Biochemist: An asparagine sits among the small, nonpolar side chains of a helix in our target, a BFN domain-containing protein from candidate-phyla bacteria.

The target sequence is: MDNTLGTNKPAPVKMVNFIAGLLIDLPSRSKVVSVEVESGTYLVTVASANGGVSLHHLSAWDVSRSMRGDPDAIAVLRADLGRHAMAV

The starting minibinder, 67 residues long, is: SYPYDVSVSGKDLKIDGVMDKDGEERTVYKAEFYDEQEDYTIYNLYYKDKNGKDRPLFFLVYPDLLQ

Predicted structure:
Amino acid sequence: MDNTLGTNKPAPVKMVNFIAGLLIDLPSRSKVVSVEVESGTYLVTVASANGGVSLHHLSAWDVSRSMRGDPDAIAVLRADLGRHAMAV
Amino acid sequence: SYPYDVSVSGKDLKIDGVMDKDGEERTVYKAEFYDEQEDYTIYNLYYKDKNGKDRPLFFLVYPDLLQ
């Protein structure tokens, strides 16, 4: 019952929690600070431990496949989110 | 620390200085508690886009970034 009624959390909440969790075990200590939905993509802002901020455009397709457990999609997202801890 | 002016009181969030991808400041007029995890809390920020339409922006508050 809680899954249907007590989890009136919008689907975007589950997606945000999923995206934030992709960084948990990465050594960069970077954190997802915001997610915005924009026409087939998610604009994800990541704050690095050194105070830098990076913007990532994640394909909604890749996010959807990752949430269903596709390991190739997960690897793509993790590589993207971890890549911009470096200077451009 | 956050690149924005952020303060939290209980479940209430005040935030200023949120910029869009073009560097234009979003006018956030409301922040709504959305979910709480062990390491962060998610808020839904409400702002009007250039067409006057509400847009979802999900903001994650980490207590150790609130300095």

How do they meet?

Structural biologist: That residue, target Asn17, hydrogen-bonds to binder Asp35 and Tyr40. Nearby, binder Phe58 and Leu60 pair backbone to backbone with Val35 and Val33 on a target strand. Every structure and binding effect we discuss is computed rather than measured. Each trial modifies the best design so far, the template.

Biochemist: Does Q37E+L60F favour or disfavour binding?

Structural biologist: It is predicted to do neither, so the template stays. Binder Glu37, in a loop, adds a hydrogen bond to target Asn17. Phe60 keeps the strand pairing and also reaches target Ala20 and Val35, but binder Ile42 loses target Val16, which may offset the gains.

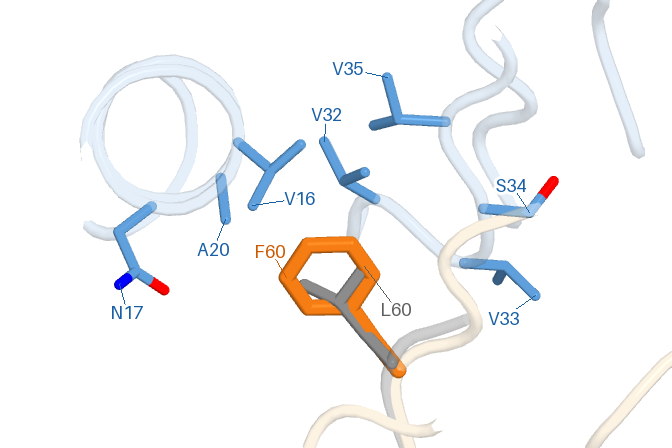
L60F near target Val16, Ala20, Val33 and Val35, with the old side chain gray, the new one orange and target residues blue. In every panel, a dashed line is a polar contact in that particular model; the text follows the consensus of the predictions, so the two can differ.

Biochemist: I'm worried Y4F might wreck binding. Should I be?

Structural biologist: No, it seems to leave predicted binding alone, and it isn't kept. The binder's loop tyrosine only grazes target Ser34 and Thr45, and phenylalanine makes no lasting contact. The hydroxyl appears dispensable.

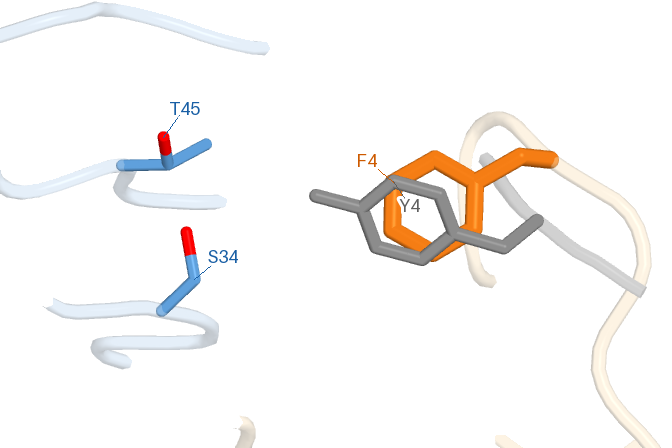
Y4F beside target Ser34 and Thr45.

Biochemist: True or false: D35T+I42F strengthens binding.

Structural biologist: False; predicted binding is essentially unchanged, and the template stands. Threonine gives up Asp35's contacts with target Lys9, Val13 and Asn17, including the Lys9 salt bridge. On the next binder strand, Phe42 covers target Val13 as well as Val16, perhaps compensating.

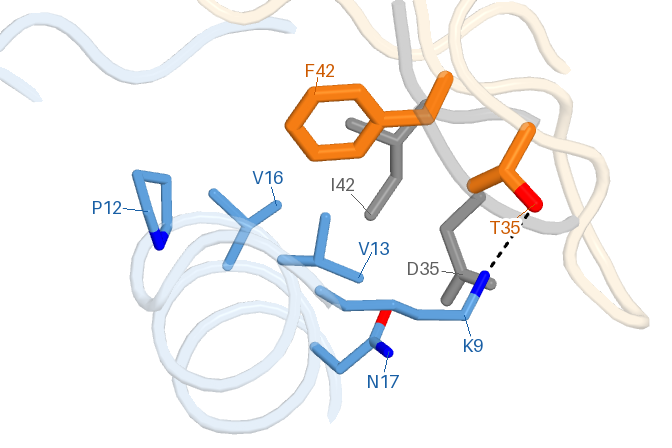
D35T+I42F with target Lys9, Val13, Val16 and Asn17.

Biochemist: Which way does I42S+D64L move binding?

Structural biologist: It strongly disfavours predicted binding and is dropped. In the template, Ile42 rests against target Val16 and loop residue Asp64 pairs with target Lys31. The variant cannot be placed reliably on the target. Losing nonpolar packing, the charge pair or both could be responsible.

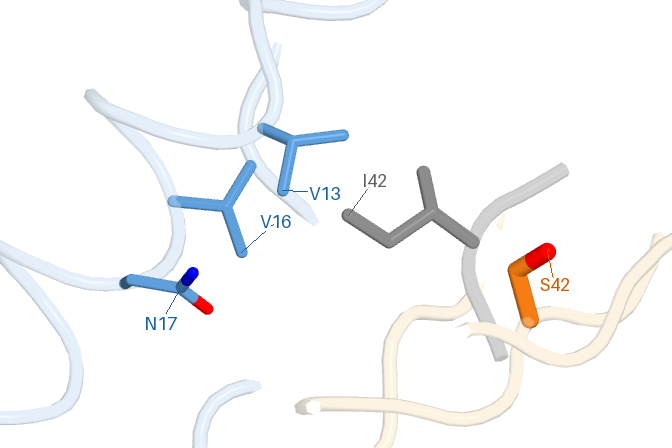
I42S near target Val13, Val16 and Asn17.

Biochemist: Should I worry about Y40Q+I42V?

Structural biologist: Yes, binding is predicted to worsen greatly, so the template stays. Binder Tyr40 reaches from a loop to hydrogen-bond with target Asn17 and lie against Ala20. With that ring gone and position 42 shortened, no dependable bound arrangement emerges. The target helix may be too poorly covered, though neither replacement is isolated.

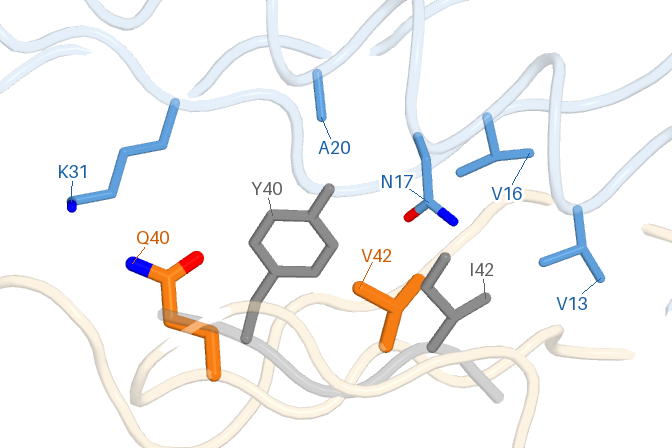
Y40Q+I42V, laid onto the earlier design's pose, with target Val16, Asn17 and Ala20.

Biochemist: True or false: K21R strengthens binding.

Structural biologist: True, predicted binding improves, and this becomes the template. The binder's loop lysine only brushes target Glu38, whereas arginine lies against it and forms a salt bridge. Its broad guanidinium group probably reaches the carboxylate more easily. The gain comes although binder Arg26 loses its bridge to target Glu36, and binder Asp35 its hydrogen bond to Asn17.

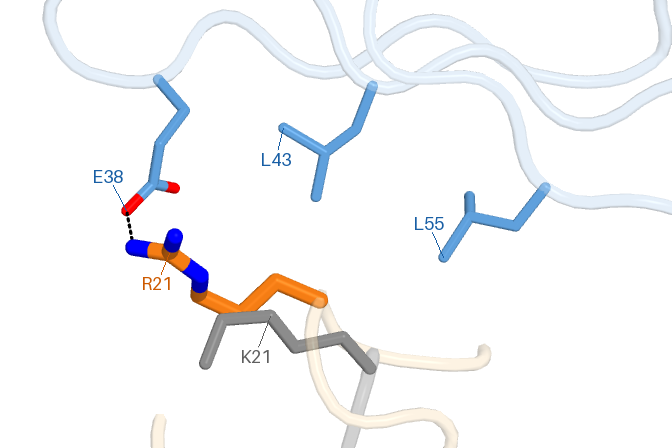
K21R with target Glu38, Leu43 and Leu55.

Biochemist: Comment on whether Q37N+Y47F favours binding.

Structural biologist: It disfavours binding in the prediction and is set aside. The shorter binder Asn37 hardly reaches target Asn17. Phe47, on a binder strand, lacks the hydroxyl that tyrosine offers target Glu36, and loses both the hydrogen bond and the packing there. Either replacement could account for the decline.

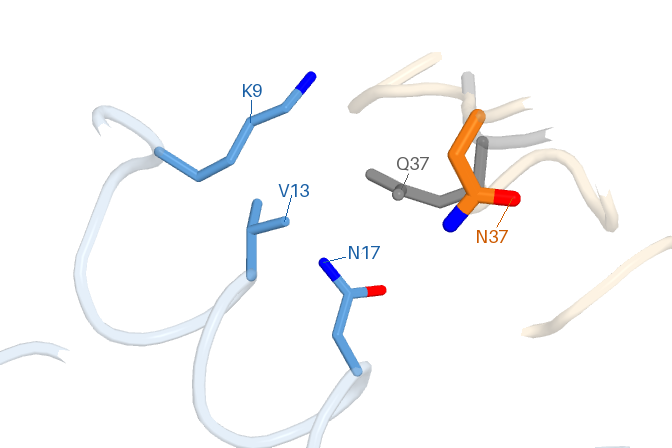
Q37N near target Lys9, Val13 and Asn17.

Biochemist: Is G17Q+P56S cause for concern?

Structural biologist: No, it is expected to enhance binding, and both replacements enter the template. The contacts don't explain why. Binder position 17 has no persistent target contact before or after, and position 56 still only skims target Glu36. Both lie in strands, which glycine and proline generally suit poorly, so the binder's own sheet may benefit.

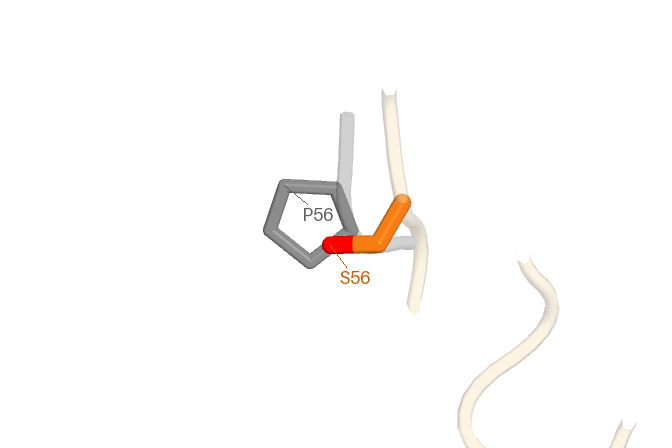
P56S, with no target residue close enough to be drawn.

Biochemist: True or false: I42Y+Y62L tightens binding.

Structural biologist: False; predicted binding gets much weaker, and the pair is discarded. The template's Ile42 meets target Val16, while its loop residue Tyr62 lies against target Lys31 and Val32 and hydrogen-bonds to the Val32 backbone. The variant has no trustworthy placement. Leucine's side chain cannot hydrogen-bond, and a hydroxyl at 42 may suit the nonpolar patch poorly.

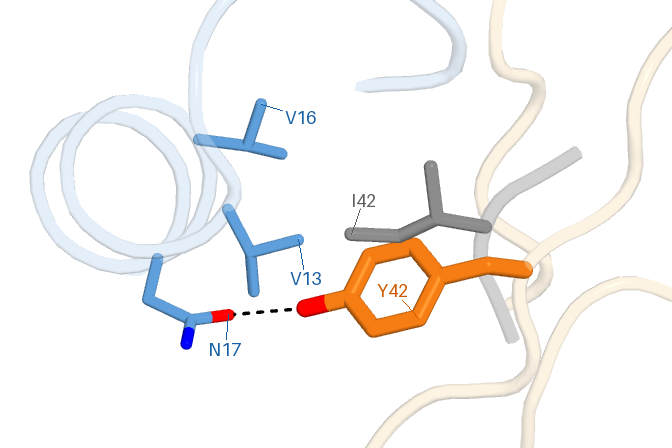
I42Y beside target Val13, Val16 and Asn17.

Biochemist: Does Y2F+M19F help or hinder?

Structural biologist: It favours predicted binding, and both are carried forward. Binder loop position 2 still contacts target Val33, and strand position 19 still contacts target Val53. Binder Tyr4 now settles against Val33, and Arg21 against target His57. Phenylalanines may fit these valines more snugly, but the credit belongs to the pair.

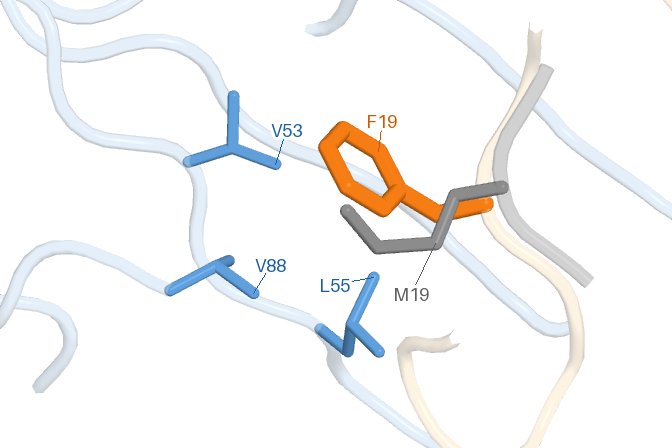
M19F with target Val53, Leu55 and Val88.

Biochemist: I'm uneasy about D20I. Should I be?

Structural biologist: Yes, binding is predicted to worsen, so aspartate stays. On its binder strand, Asp20 only grazes target Leu43 and Leu55, and isoleucine gains no hold on them. Neighbouring Arg21 loses its packing and backbone hydrogen bond with target His57, although binder Arg55 gains salt bridges to target Glu36 and Glu38. Asp20 may help position the adjoining loop.

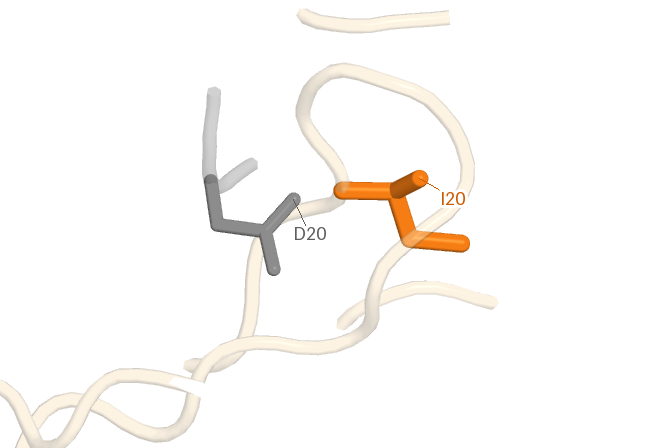
D20I, with the old binder laid onto the new pose and no target residue near enough to draw.

Biochemist: True or false: F59G improves binding.

Structural biologist: False; modelled binding gets far weaker, and phenylalanine stays. Either residue makes only glancing contact with target Val33 and Ser34. But position 59 lies between the binder's strand-pairing residues, where flexible glycine could loosen the sheet. Farther off, binder Arg21 lets go of target His57, and Gln37 loses a hydrogen bond to target Asn17.

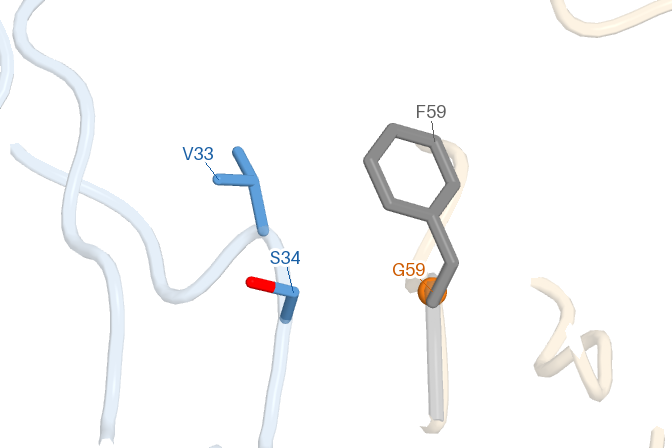
F59G beside target Val33 and Ser34.

Biochemist: Is Y46F favourable or unfavourable?

Structural biologist: Neither, by prediction, and the template is unchanged. This binder strand position has no sustained target contact with either ring. Binder Arg55 gains a salt bridge to target Glu38, without evident benefit.

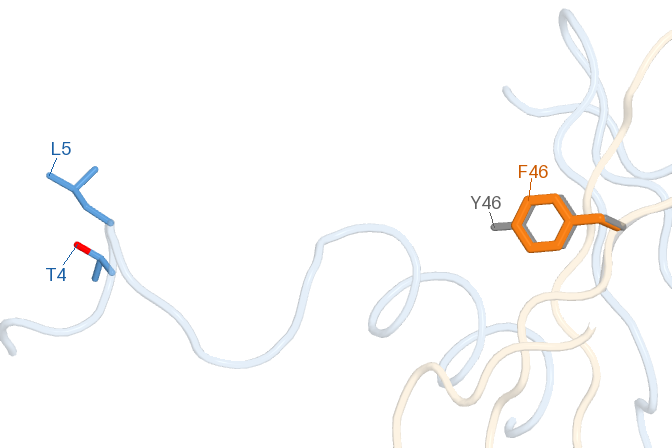
Y46F with target Thr4 and Leu5.

Biochemist: Should I fear for binding with S1Q+Y4Q?

Structural biologist: Yes, it is predicted to fall sharply, and neither is kept. Binder position 1 stays at the fringe of target Ala49 and Gly51. Gln4 scarcely reaches target Val33, where Tyr4 rests, and binder Arg21 loses its packing against His57. Since phenylalanine is tolerated at 4 in an earlier template, the ring may be what counts, though S1Q could contribute.

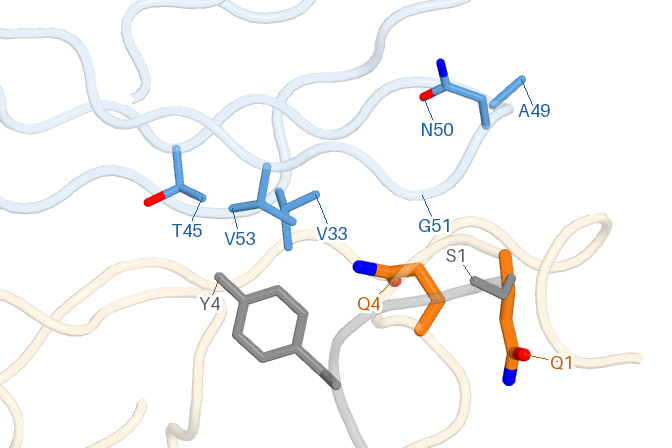
S1Q+Y4Q near target Val33, Ala49, Asn50 and Gly51.

Biochemist: True or false: D20P+F58Y strengthens binding.

Structural biologist: False; computed binding is much weaker, so the template holds. Binder Tyr58 keeps the strand pairing and the contacts with target Pro12 and Val16, adding packing against Val35. Pro20 has no stable target contact, binder Phe19 loses Val53, and Arg21 loses His57. The resemblance to D20I suggests proline distorts this segment, but the new hydroxyl at 58 isn't cleared.

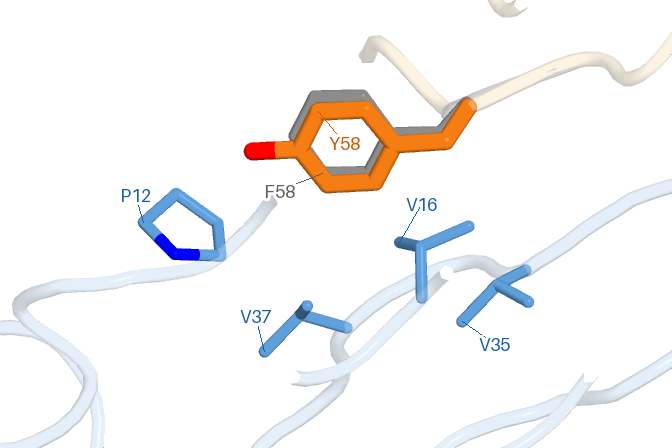
F58Y with target Pro12, Val16, Val35 and Val37.

Biochemist: Does Y34R+S56N favour or disfavour binding?

Structural biologist: It disfavours predicted binding and is left behind. Local contacts don't explain it: binder strand position 34 still meets target Val13, and 56 still brushes target Glu36. Despite some gains elsewhere, binder Phe19 and Arg21 again part from target Val53 and His57, which may matter more.

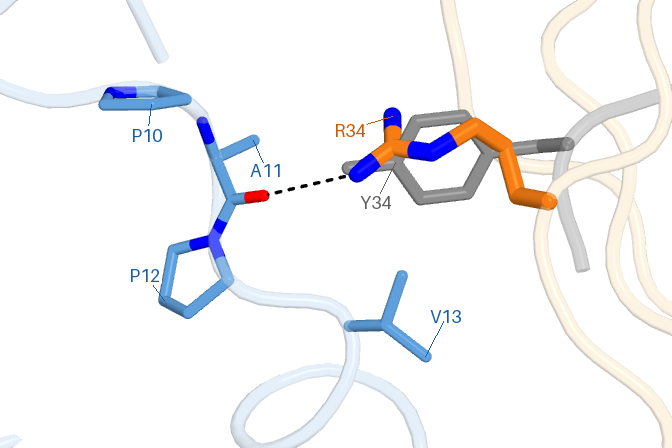
Y34R near target Pro10, Ala11, Pro12 and Val13.

Biochemist: Need I worry about Q37E on its own?

Structural biologist: No, predicted binding stays about level, and the template keeps glutamine. Both side chains lie against target Asn17 and hydrogen-bond to it. Glutamate adds a salt bridge to target Lys9, but the cost of taking those charges out of water may cancel the attraction.

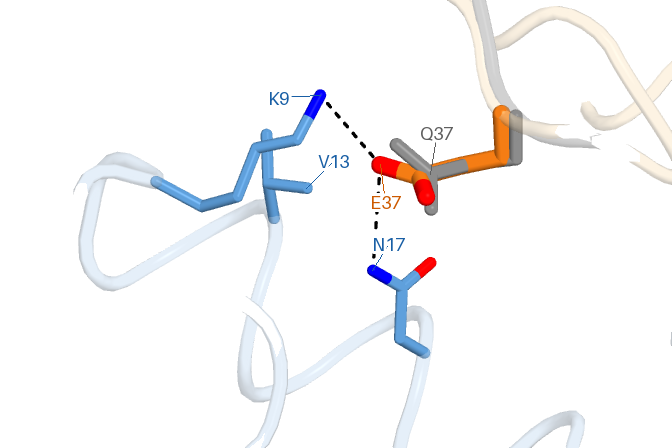
Q37E with target Lys9, Val13 and Asn17.

Biochemist: True or false: F2I enhances binding.

Structural biologist: False; predicted binding is essentially unchanged, and it isn't adopted. Binder Phe2 leans on target Val33, while isoleucine finds no regular partner, so that contact appears expendable. This hints that M19F matters more in the earlier pair, without proving it.

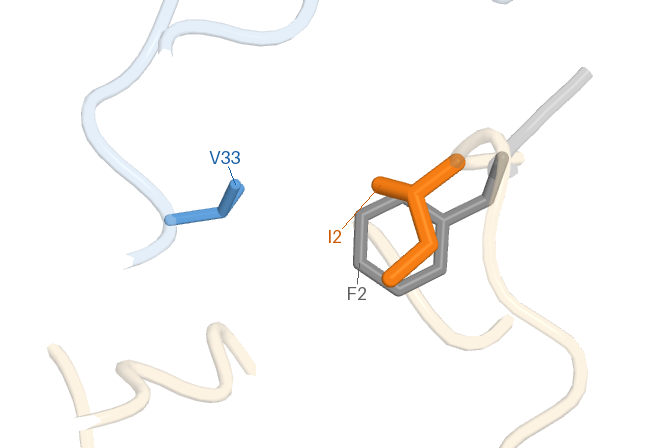
F2I beside target Val33.

Biochemist: Which design comes out best overall?

Structural biologist: The one carrying Y2F+G17Q+M19F+K21R+P56S. It is predicted to bind far better than the start, with a confidently modelled interface.

Its sequence is: SFPYDVSVSGKDLKIDQVFDRDGEERTVYKAEFYDEQEDYTIYNLYYKDKNGKDRSLFFLVYPDLLQ

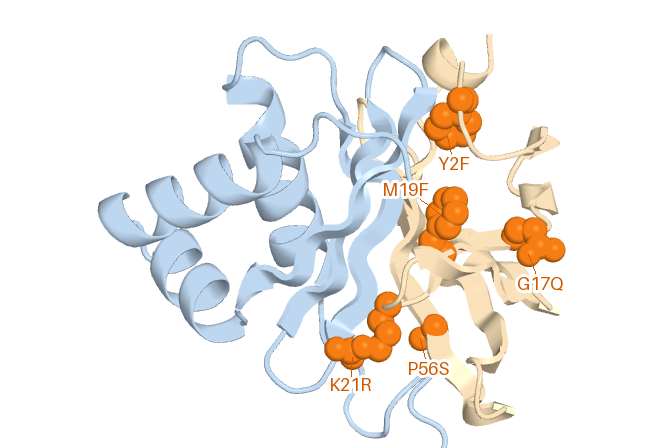
The whole final complex, with the target pale blue, the binder pale orange and side chains that differ from the start as orange spheres.

Biochemist: So what does this target want from a binder?

Structural biologist: The predictions favour a well-supported strand paired with target Val33 and Val35, with nonpolar side chains at binder 58 and 60 covering target Val16. They favour keeping Phe59, and glutamine and serine together over glycine and proline at 17 and 56.

Against the target helix, they favour isoleucine, or perhaps phenylalanine, at binder 42, with Tyr40 and glutamine or glutamate at 37 hydrogen-bonding to target Asn17. Binder tyrosines 47 and 62 serve target Glu36 and the Val32 backbone, while rings at binder 4 and 19 meet target Val33 and Val53. Most of those preferences rest on paired replacements. The evidence is more direct for arginine at binder 21, facing target Glu38 and His57, and for keeping Asp20 beside it.

The predictions argue against putting glycine or proline into the binder's strands, stripping packing from the target helix, or disturbing binder residues 19 to 21. Extra salt bridges from binder 37 or 55 bring no evident predicted gain.